# Nanobody mutants against a four-helix bundle copper-binding protein

The target is a four-helix bundle copper-binding protein from Planctomycetia.

Target sequence: MLGEKSNNACPKCCLECAAVCRLCVEAMTIDAKFANDYCRLCAQVCNWCAEECAAHDHDHCQKSAEACRRCAEACQSVAA

Starting nanobody, numbered sequentially rather than by an antibody scheme: QVQLQESGGGTVQPGGSLKLSCSAAPESISSINAMGWFRQAPGQEREFVAGIIWALDYPYYADSVKGRFTISRDNAMNAVYLQMNSVKAEDTAVYYCAAKGPGGGLRSSEYYAYWGQGTQVTVSS

Here is the predicted structure of the unmutated complex.
């Protein structure tokens, strides 16, 4: 286990962020009808996950927070 | 403004390979969220070939070129490349480098605001 188990949602939210980021990216690359909606949801989930991971001082939590922020920014930038 | 310059076009035999390059003018390419390649054969509409989501280094392709063409980027050089392998006669076209503008799509030319002058690729049998 990578870090503190109690009061740390970082491992779980990273799984959610990764899944929604993959959905958003695949939808954008085919110009899917609802791609913009997925990207807005992706930005929300990944921004939330970045805040959750940033609240912890462990190195892997900080790296996960950075990855989540990059995904959220990319999704919003492309969808804009 | 982003100014794009293509190079690498020329004549190639069917089954051969060619690499196209596109460089951006000295302006931060990191403000560009996607770049790609379109092509236009005589008498036809400009069609999407390949693109890359810049921040994620994530390539995407038209079905007609999947498995044969590879798009890549060099963030330090502000450049995007199109490696064309196993070329066919139907690949003959003027190839344009493009950078994304406003809008939510990545495949239609209407979503791309900046364009190069084009470089000719001719596949001669």
């Amino acid at each position: 286990m990578l870090g503190e188990k109690s009061n740390n949602a970082c491992p779980k939210c990273c799984l959610e962020c990764a899944a929604v980021c993959r959905l958003c990216v695949e939808a954008m690359t085919i110009d899917a009808k609802f791609a913009n909606d997925y990207c807005r949801l992706c930005a929300q989930v990944c921004n939330w996950c970045a805040e959750e991971c940033a609240a912890h001082d462990h190195d892997h939590c900080q790296k996960s927070a950075e990855a989540c922020r990059r995904c959220a920014e990319a999704c919003q930038s492309v969808a804009a | 403004q982003v100014q794009l310059q293509e190079s690498g076009g020329g004549t190639v035999q069917p089954g051969g390979s060619l690499k196209l390059s596109c460089s951006a003018a000295p302006e931060s390419i990191s403000s560009i969220n996607a770049m790609g390649w379109f092509r236009q054969a005589p008498g036809q509409e400009r069609e999407f070939v390949a693109g890359i989501i810049w921040a994620l280094d994530y390539p995407y392709y038209a079905d007609s070129v999947k498995g044969r063409f590879t798009i890549s980027r060099d963030n330090a050089m502000n450049a995007v490349y199109l490696q064309m392998n196993s070329v066919k006669a139907e690949d003959t076209a003027v190839y344009y480098c493009a950078a994304k503008g406003p809008g939510g799509g990545l495949r239609s030319s209407e979503y791309y605001a900046y364009w190069g002058q084009g470089t000719q690729v001719t596949v001669s049998s």

All structures and binding effects here are model predictions, and experiments might show something different.

## Where the CDRs meet the helices

The starting nanobody is the first reference for comparison. Its N33, in CDR1, hydrogen-bonds to the target's S77, including the backbone, and rests against S77 and V78. In the computational model, does N to D at position 33 tighten or loosen the complex?

Neither; the modelled complex is about as tight, and the reference stays. D33 still touches and hydrogen-bonds to S77, but loses the bond to its backbone and the V78 contact. A new backbone bond between the binder's G103 and S77 may compensate.

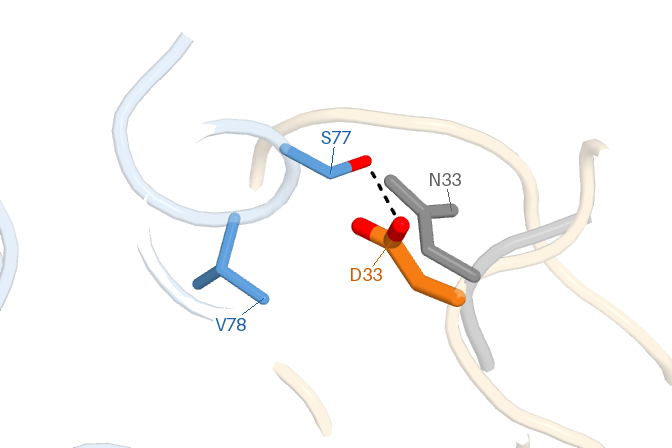
N to D at binder position 33 beside target S77 and V78, with the old side chain gray, the new one orange and target residues blue. The close-ups each come from a single predicted structure, whose polar contacts are dashed; a bond that most other predictions lack is treated as absent in the text.

In CDR3, the binder's R107 lies against target T29, I30 and D31. It hydrogen-bonds to the backbone of T29 and, through its own backbone, to D31. Does R to S at position 107 impair predicted binding?

Yes, severely, and R107 stays. The model cannot place this mutant on the target with confidence. Serine is probably too short to follow the helix end as arginine does, and it brings no positive charge near the acidic D31.

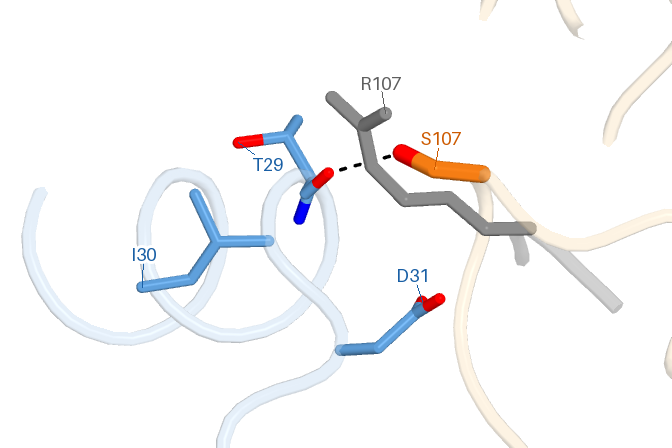
R to S at binder position 107, with target T29, I30 and D31.

The binder's A55, in CDR2, hydrogen-bonds through its backbone to target R70. True or false: with A to K at position 55, the binder is predicted to bind less well than the reference.

False; predicted binding is about equal, and the reference is kept. K55 only grazes the target's R70 and E73, and the backbone bond is gone, which suggests that bond contributes little.

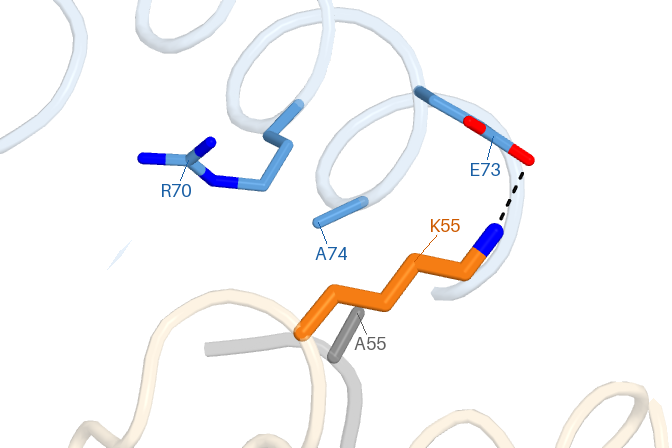
A to K at binder position 55, with target R70, E73 and A74.

The binder's Y111, in CDR3, makes only glancing contact with target D31. Does Y to N at position 111 tighten or loosen the modelled complex?

Neither, so the reference stands. N111 has no consistent contact with the target. The tyrosine ring apparently sits too near the edge of the interface to be missed.

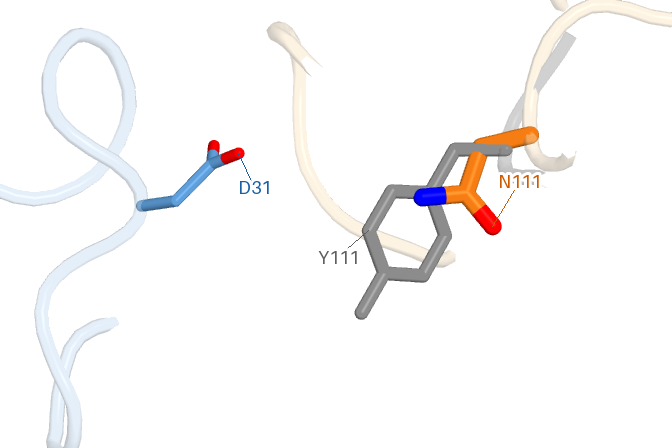
Y to N at binder position 111, with target D31.

In CDR2, the binder's Y60 leans on target T29. Is Y to G at position 60 predicted to impair binding?

No; predicted binding is left essentially intact, and the reference is unchanged. G60 hardly reaches T29, but the binder's I53 now meets target M28, and its P102 meets target S77. These contacts may make up for the missing ring.

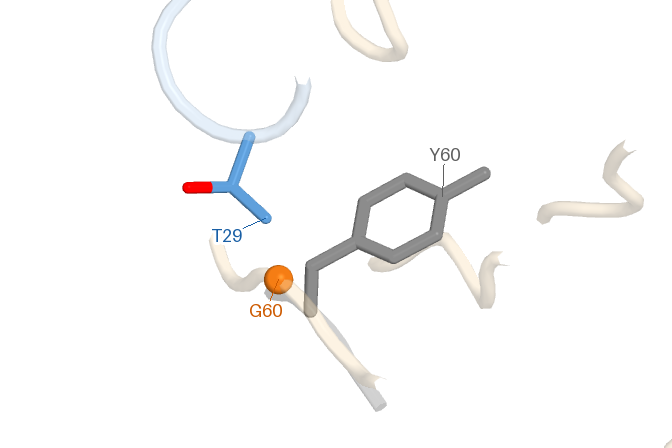
Y to G at binder position 60, with target T29.

## Around the target's M28 and its C-terminal end

The binder's P102, in CDR3, just brushes the target's last residue, A80. True or false: with P to W at position 102, the binder is expected to bind less well than the reference.

True, and by a wide margin, so P102 stays. No reliable binding arrangement emerges. Proline's light contact does not explain so large a loss, but the bulky indole may crowd the end of the target's last helix.

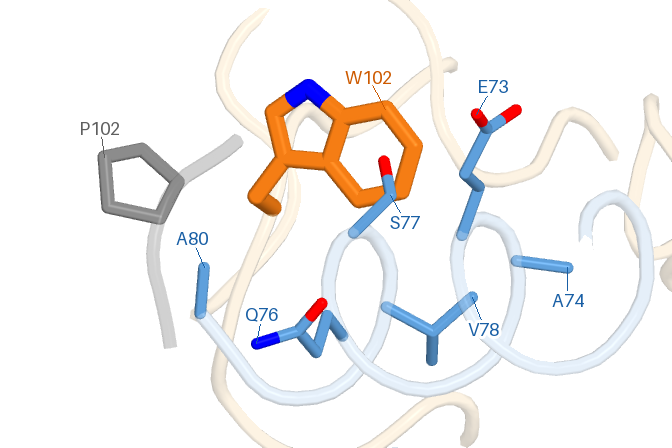
P to W at binder position 102, overlaid on the reference's pose, with target A74, S77, V78 and A80 among the residues drawn.

The binder's R107 still runs along target T29, I30 and D31, hydrogen-bonding to T29 and D31. In the model, does R to Y at position 107 tighten or loosen the complex?

It loosens the modelled complex greatly, leaving the binder's placement uncertain, and arginine is retained. With small serine and large tyrosine both faring badly, bulk alone seems insufficient. The site probably favors arginine's combination of flexible reach, hydrogen-bond donors and positive charge.

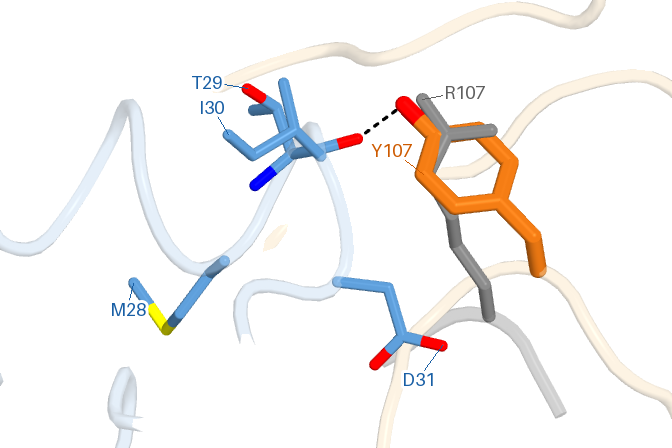
R to Y at binder position 107, with target M28, T29, I30 and D31.

The binder's L56, in CDR2, rests on target A74. Does L to F at position 56 impair binding in the prediction?

No, it improves predicted binding, and this mutant becomes the reference. F56 contacts the target's V25, M28, A74 and C75, bridging two helices. The binder's I53 also gains contact with M28, and its A55 with A74. The broad, nonpolar ring probably covers this hydrophobic patch more fully than leucine can.

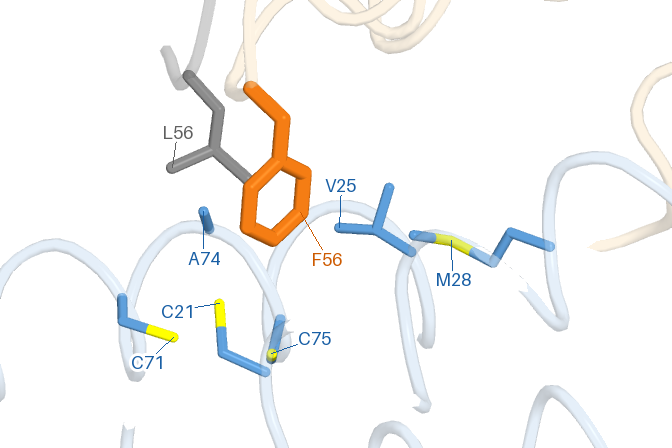
L to F at binder position 56, with target C21, V25, M28, C71, A74 and C75.

In the new reference, the binder's N33 hydrogen-bonds to the backbone of target S77 and touches V78. True or false: with N to W at position 33, predicted binding falls below that of the reference.

True; it falls far below, and the mutation is dropped. The model finds no convincing way to dock this mutant. Aspartate, similar in size to asparagine, is tolerated here, so the likely problem is too little room for tryptophan.

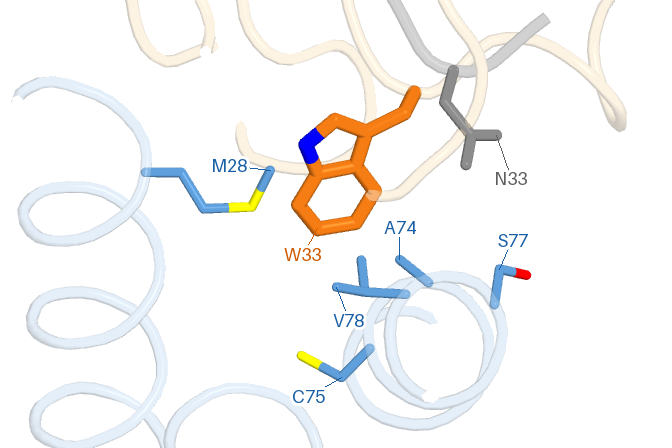
N to W at binder position 33, with target M28, A74, C75, S77 and V78.

## The main chain at V78 and the neighboring helix faces

The binder's G103, in CDR3, now forms a backbone-to-backbone hydrogen bond with target V78. Does G to D at position 103 tighten or loosen the computed complex?

It loosens the computed complex, so glycine stays. D103 loses the bond and keeps no dependable contact with the target. Glycine can adopt backbone angles that other residues resist, and its lack of a side chain may be what lets the two main chains meet.

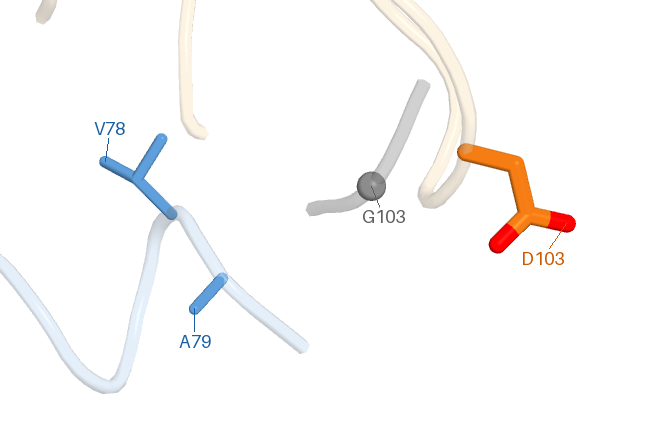
G to D at binder position 103, with target V78 and A79.

The binder's F56 covers target V25, M28, A74 and C75. Is F to K at position 56 expected to impair binding?

Yes, predicted binding is badly impaired, and F56 is kept. The mutant has no well-defined position on the target. Lysine probably pays a high price for bringing a charge into a nonpolar patch that accepts leucine and favors phenylalanine.

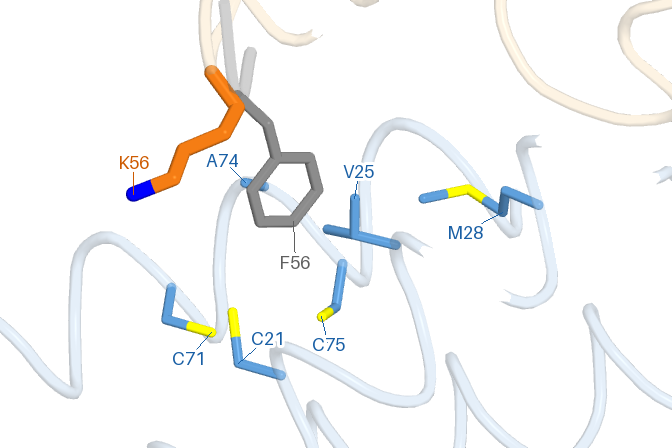
F to K at binder position 56, overlaid on the reference's pose, with target C21, V25, M28, C71, A74 and C75.

The binder's P102 now skims target S77, V78 and A80. True or false: with P to L at position 102, the binder holds the target less well in the model.

False; modelled binding is about as good, and the reference stays. L102 settles against V78, while the binder's N33 loses its bond to the S77 backbone, perhaps an even trade. Proline's rigid ring thus seems dispensable, and tryptophan's poor showing looks more like a limit on size.

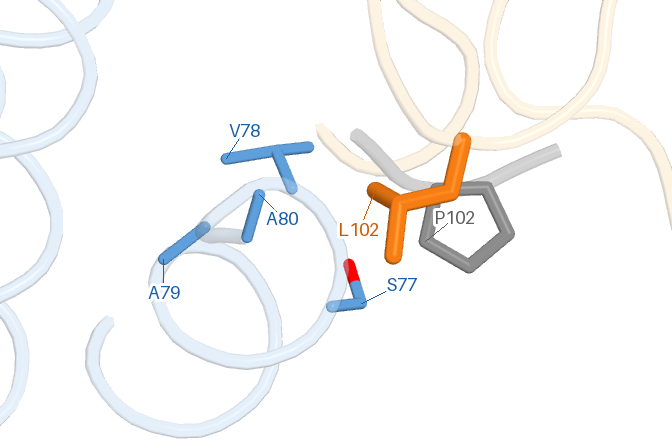
P to L at binder position 102, with target S77, V78, A79 and A80.

The binder's G103 still has its main-chain hydrogen bond to target V78. In the model, does G to Q at position 103 tighten or loosen the complex?

It loosens the modelled complex, and glycine again stays. Q103 loses the bond and makes only faint contact with target A80. Since neutral glutamine and acidic aspartate both do worse, the cause is probably the presence of a side chain rather than its charge.

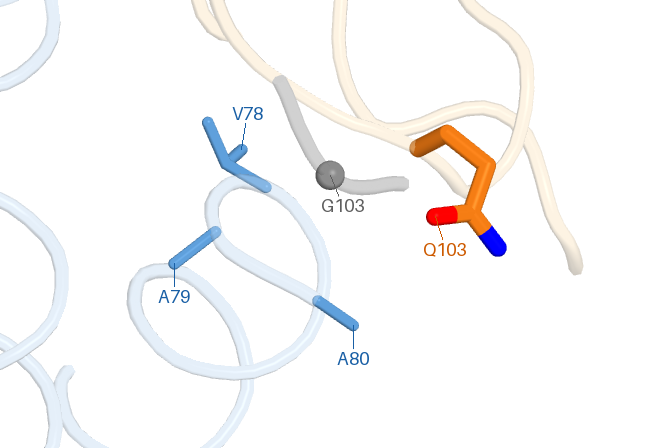
G to Q at binder position 103, with target V78, A79 and A80.

## From the D31 loop across the helix pair

The binder's L106, in CDR3, sits against target M28 and hydrogen-bonds through its backbone to D31. Does L to A at position 106 impair predicted binding?

No, it greatly improves predicted binding, and this mutant, which also carries F56, becomes the reference. A106 keeps both interactions and adds a backbone-to-backbone hydrogen bond with M28. The binder's S108 gains a bond from its backbone to D31, and its I53 reaches target V25 and T29, although its R107 no longer presses against D31. The smaller side chain probably lets the loop sit close enough for its main chain to bond.

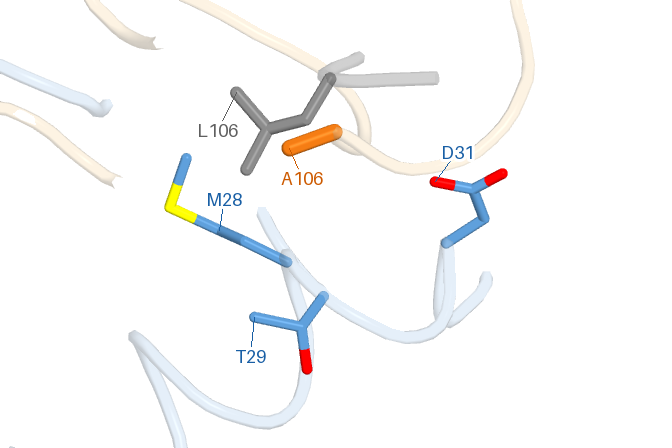
L to A at binder position 106, with target M28, T29 and D31.

In this reference, the binder's N33 touches target V78 but no longer hydrogen-bonds to S77. True or false: with N to A at position 33, the binder is predicted to bind less well.

False; predicted binding is better, and A33 joins F56 and A106 in a new reference. Alanine keeps the V78 contact, and the binder's P102 now rests on V78 too. With no hydrogen bond to the target, asparagine's polar amide is probably a burden beside a valine. A small methyl group also fits the size limit that tryptophan suggests.

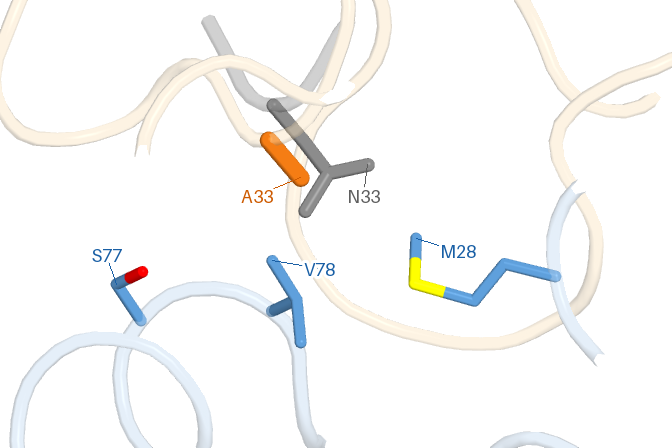
N to A at binder position 33, with target M28, S77 and V78.

The binder's A55 now lies against target A74. In this setting, does A to K at position 55 tighten or loosen the modelled complex?

Neither, and the reference is unchanged. K55 touches the target's A74 and S77 without a clear benefit. Lysine is tolerated in both backgrounds, which suggests that this position is exposed enough for the charged tip to remain in water.

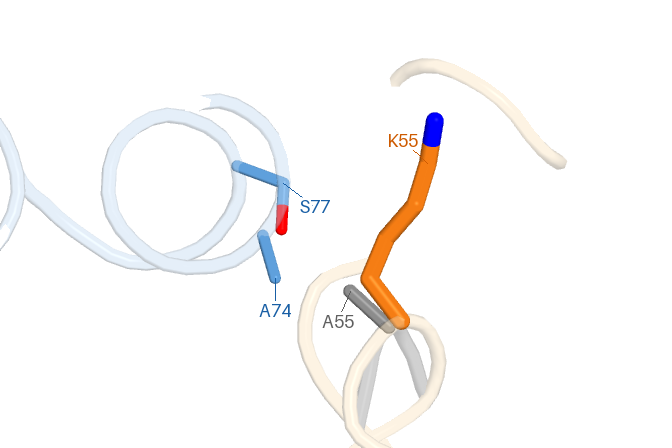
A to K at binder position 55, with target A74 and S77.

The binder's Y111 now rests against target D31. Does Y to W at position 111 impair binding in the model?

No; modelled binding is about the same, and Y111 stays. W111 hydrogen-bonds to D31 in place of the tyrosine's contact. A bond at the exposed rim may gain little because water can supply a similar one, and the earlier asparagine result also points to an undemanding position.

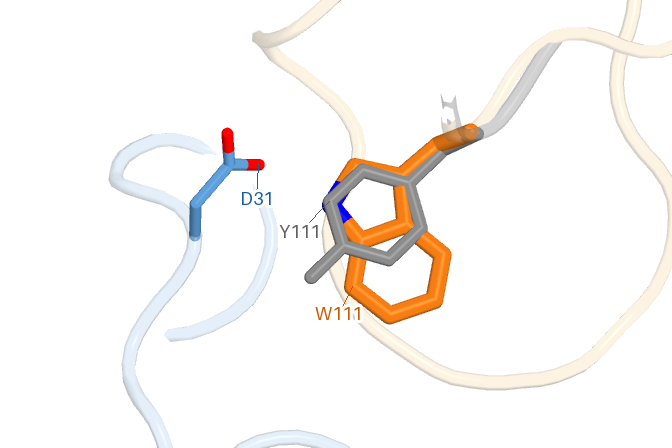
Y to W at binder position 111, with target D31.

The binder's Y60 continues to lean on target T29. True or false: with Y to P at position 60, the binder is expected to bind less well than the reference.

True, predicted binding is weaker, and tyrosine is kept. P60 still touches T29, but the binder's I53 loses contact with target V25 and T29. Glycine is tolerated here in the starting design, so the missing ring is an unlikely sole cause. Proline's constrained backbone may distort the strand and shift nearby I53.

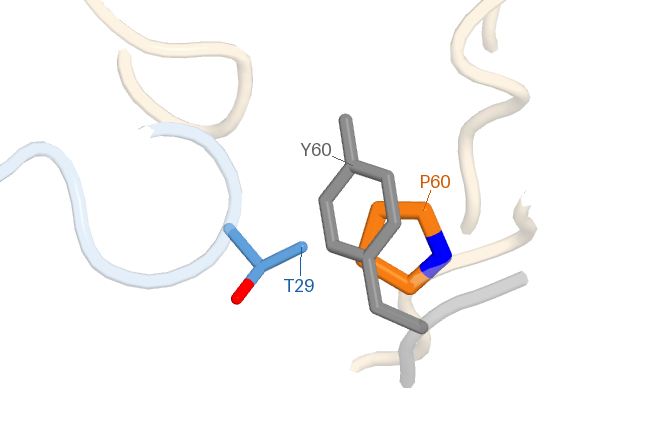
Y to P at binder position 60, with target T29.

The binder's F56 now nestles among target C21, C24, V25, A74, C75 and V78. In this background, does F to K at position 56 tighten or loosen the computed complex?

It loosens the computed complex sharply, and the reference stands. K56 still reaches C21, V25 and A74, but loses C24, C75 and V78, and the binder's I53 comes away from V25. As before, a narrow, charged side chain seems a poor substitute for a ring in this hydrophobic groove.

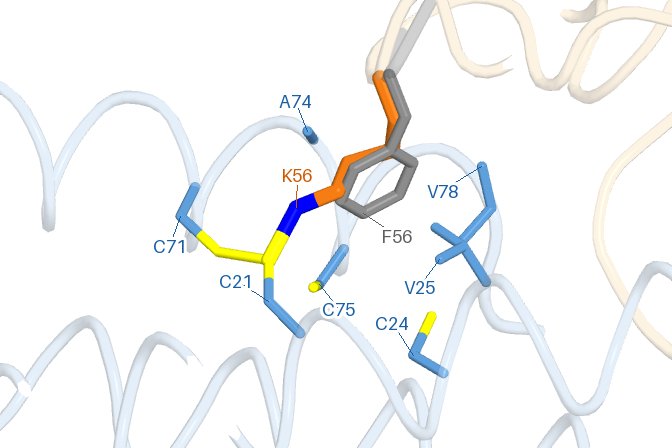
F to K at binder position 56, with target C21, C24, V25, C71, A74, C75 and V78.

## What the target asks of a binder

The best design overall carries L to F at position 56, L to A at position 106 and N to A at position 33. It is predicted to bind far better than the starting nanobody, and its interface is modelled with confidence.

Final sequence: QVQLQESGGGTVQPGGSLKLSCSAAPESISSIAAMGWFRQAPGQEREFVAGIIWAFDYPYYADSVKGRFTISRDNAMNAVYLQMNSVKAEDTAVYYCAAKGPGGGARSSEYYAYWGQGTQVTVSS

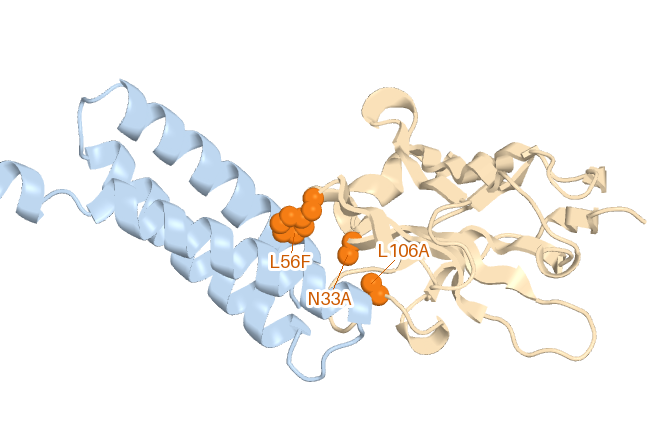
The whole final complex, with the target pale blue, the binder pale orange and the side chains that differ from the start as orange spheres.

The predictions favor a binder that fills the nonpolar groove lined by the target's C21, C24, V25, A74, C75 and V78. Phenylalanine at binder position 56 does this best of the residues tried. Beside it, the binder's I53, Y58 and Y60 cover the target's helix face from V25 to T29, although I53 and Y58 are untested by mutation.

They also favor small residues where the binder approaches closely. Alanine at position 33 meets target V78, glycine at 103 allows a backbone bond to V78, and alanine at 106 allows backbone bonds to target M28 and D31. Position 107 calls for arginine, which bonds to the target's T29 and D31. Binder positions 55 and 111 tolerate the changes tried but gain nothing from them.

In these models, the changes to avoid in the binder are lysine at 56, tryptophan at 33 or 102, aspartate or glutamine at 103, proline at 60, and serine or tyrosine at 107.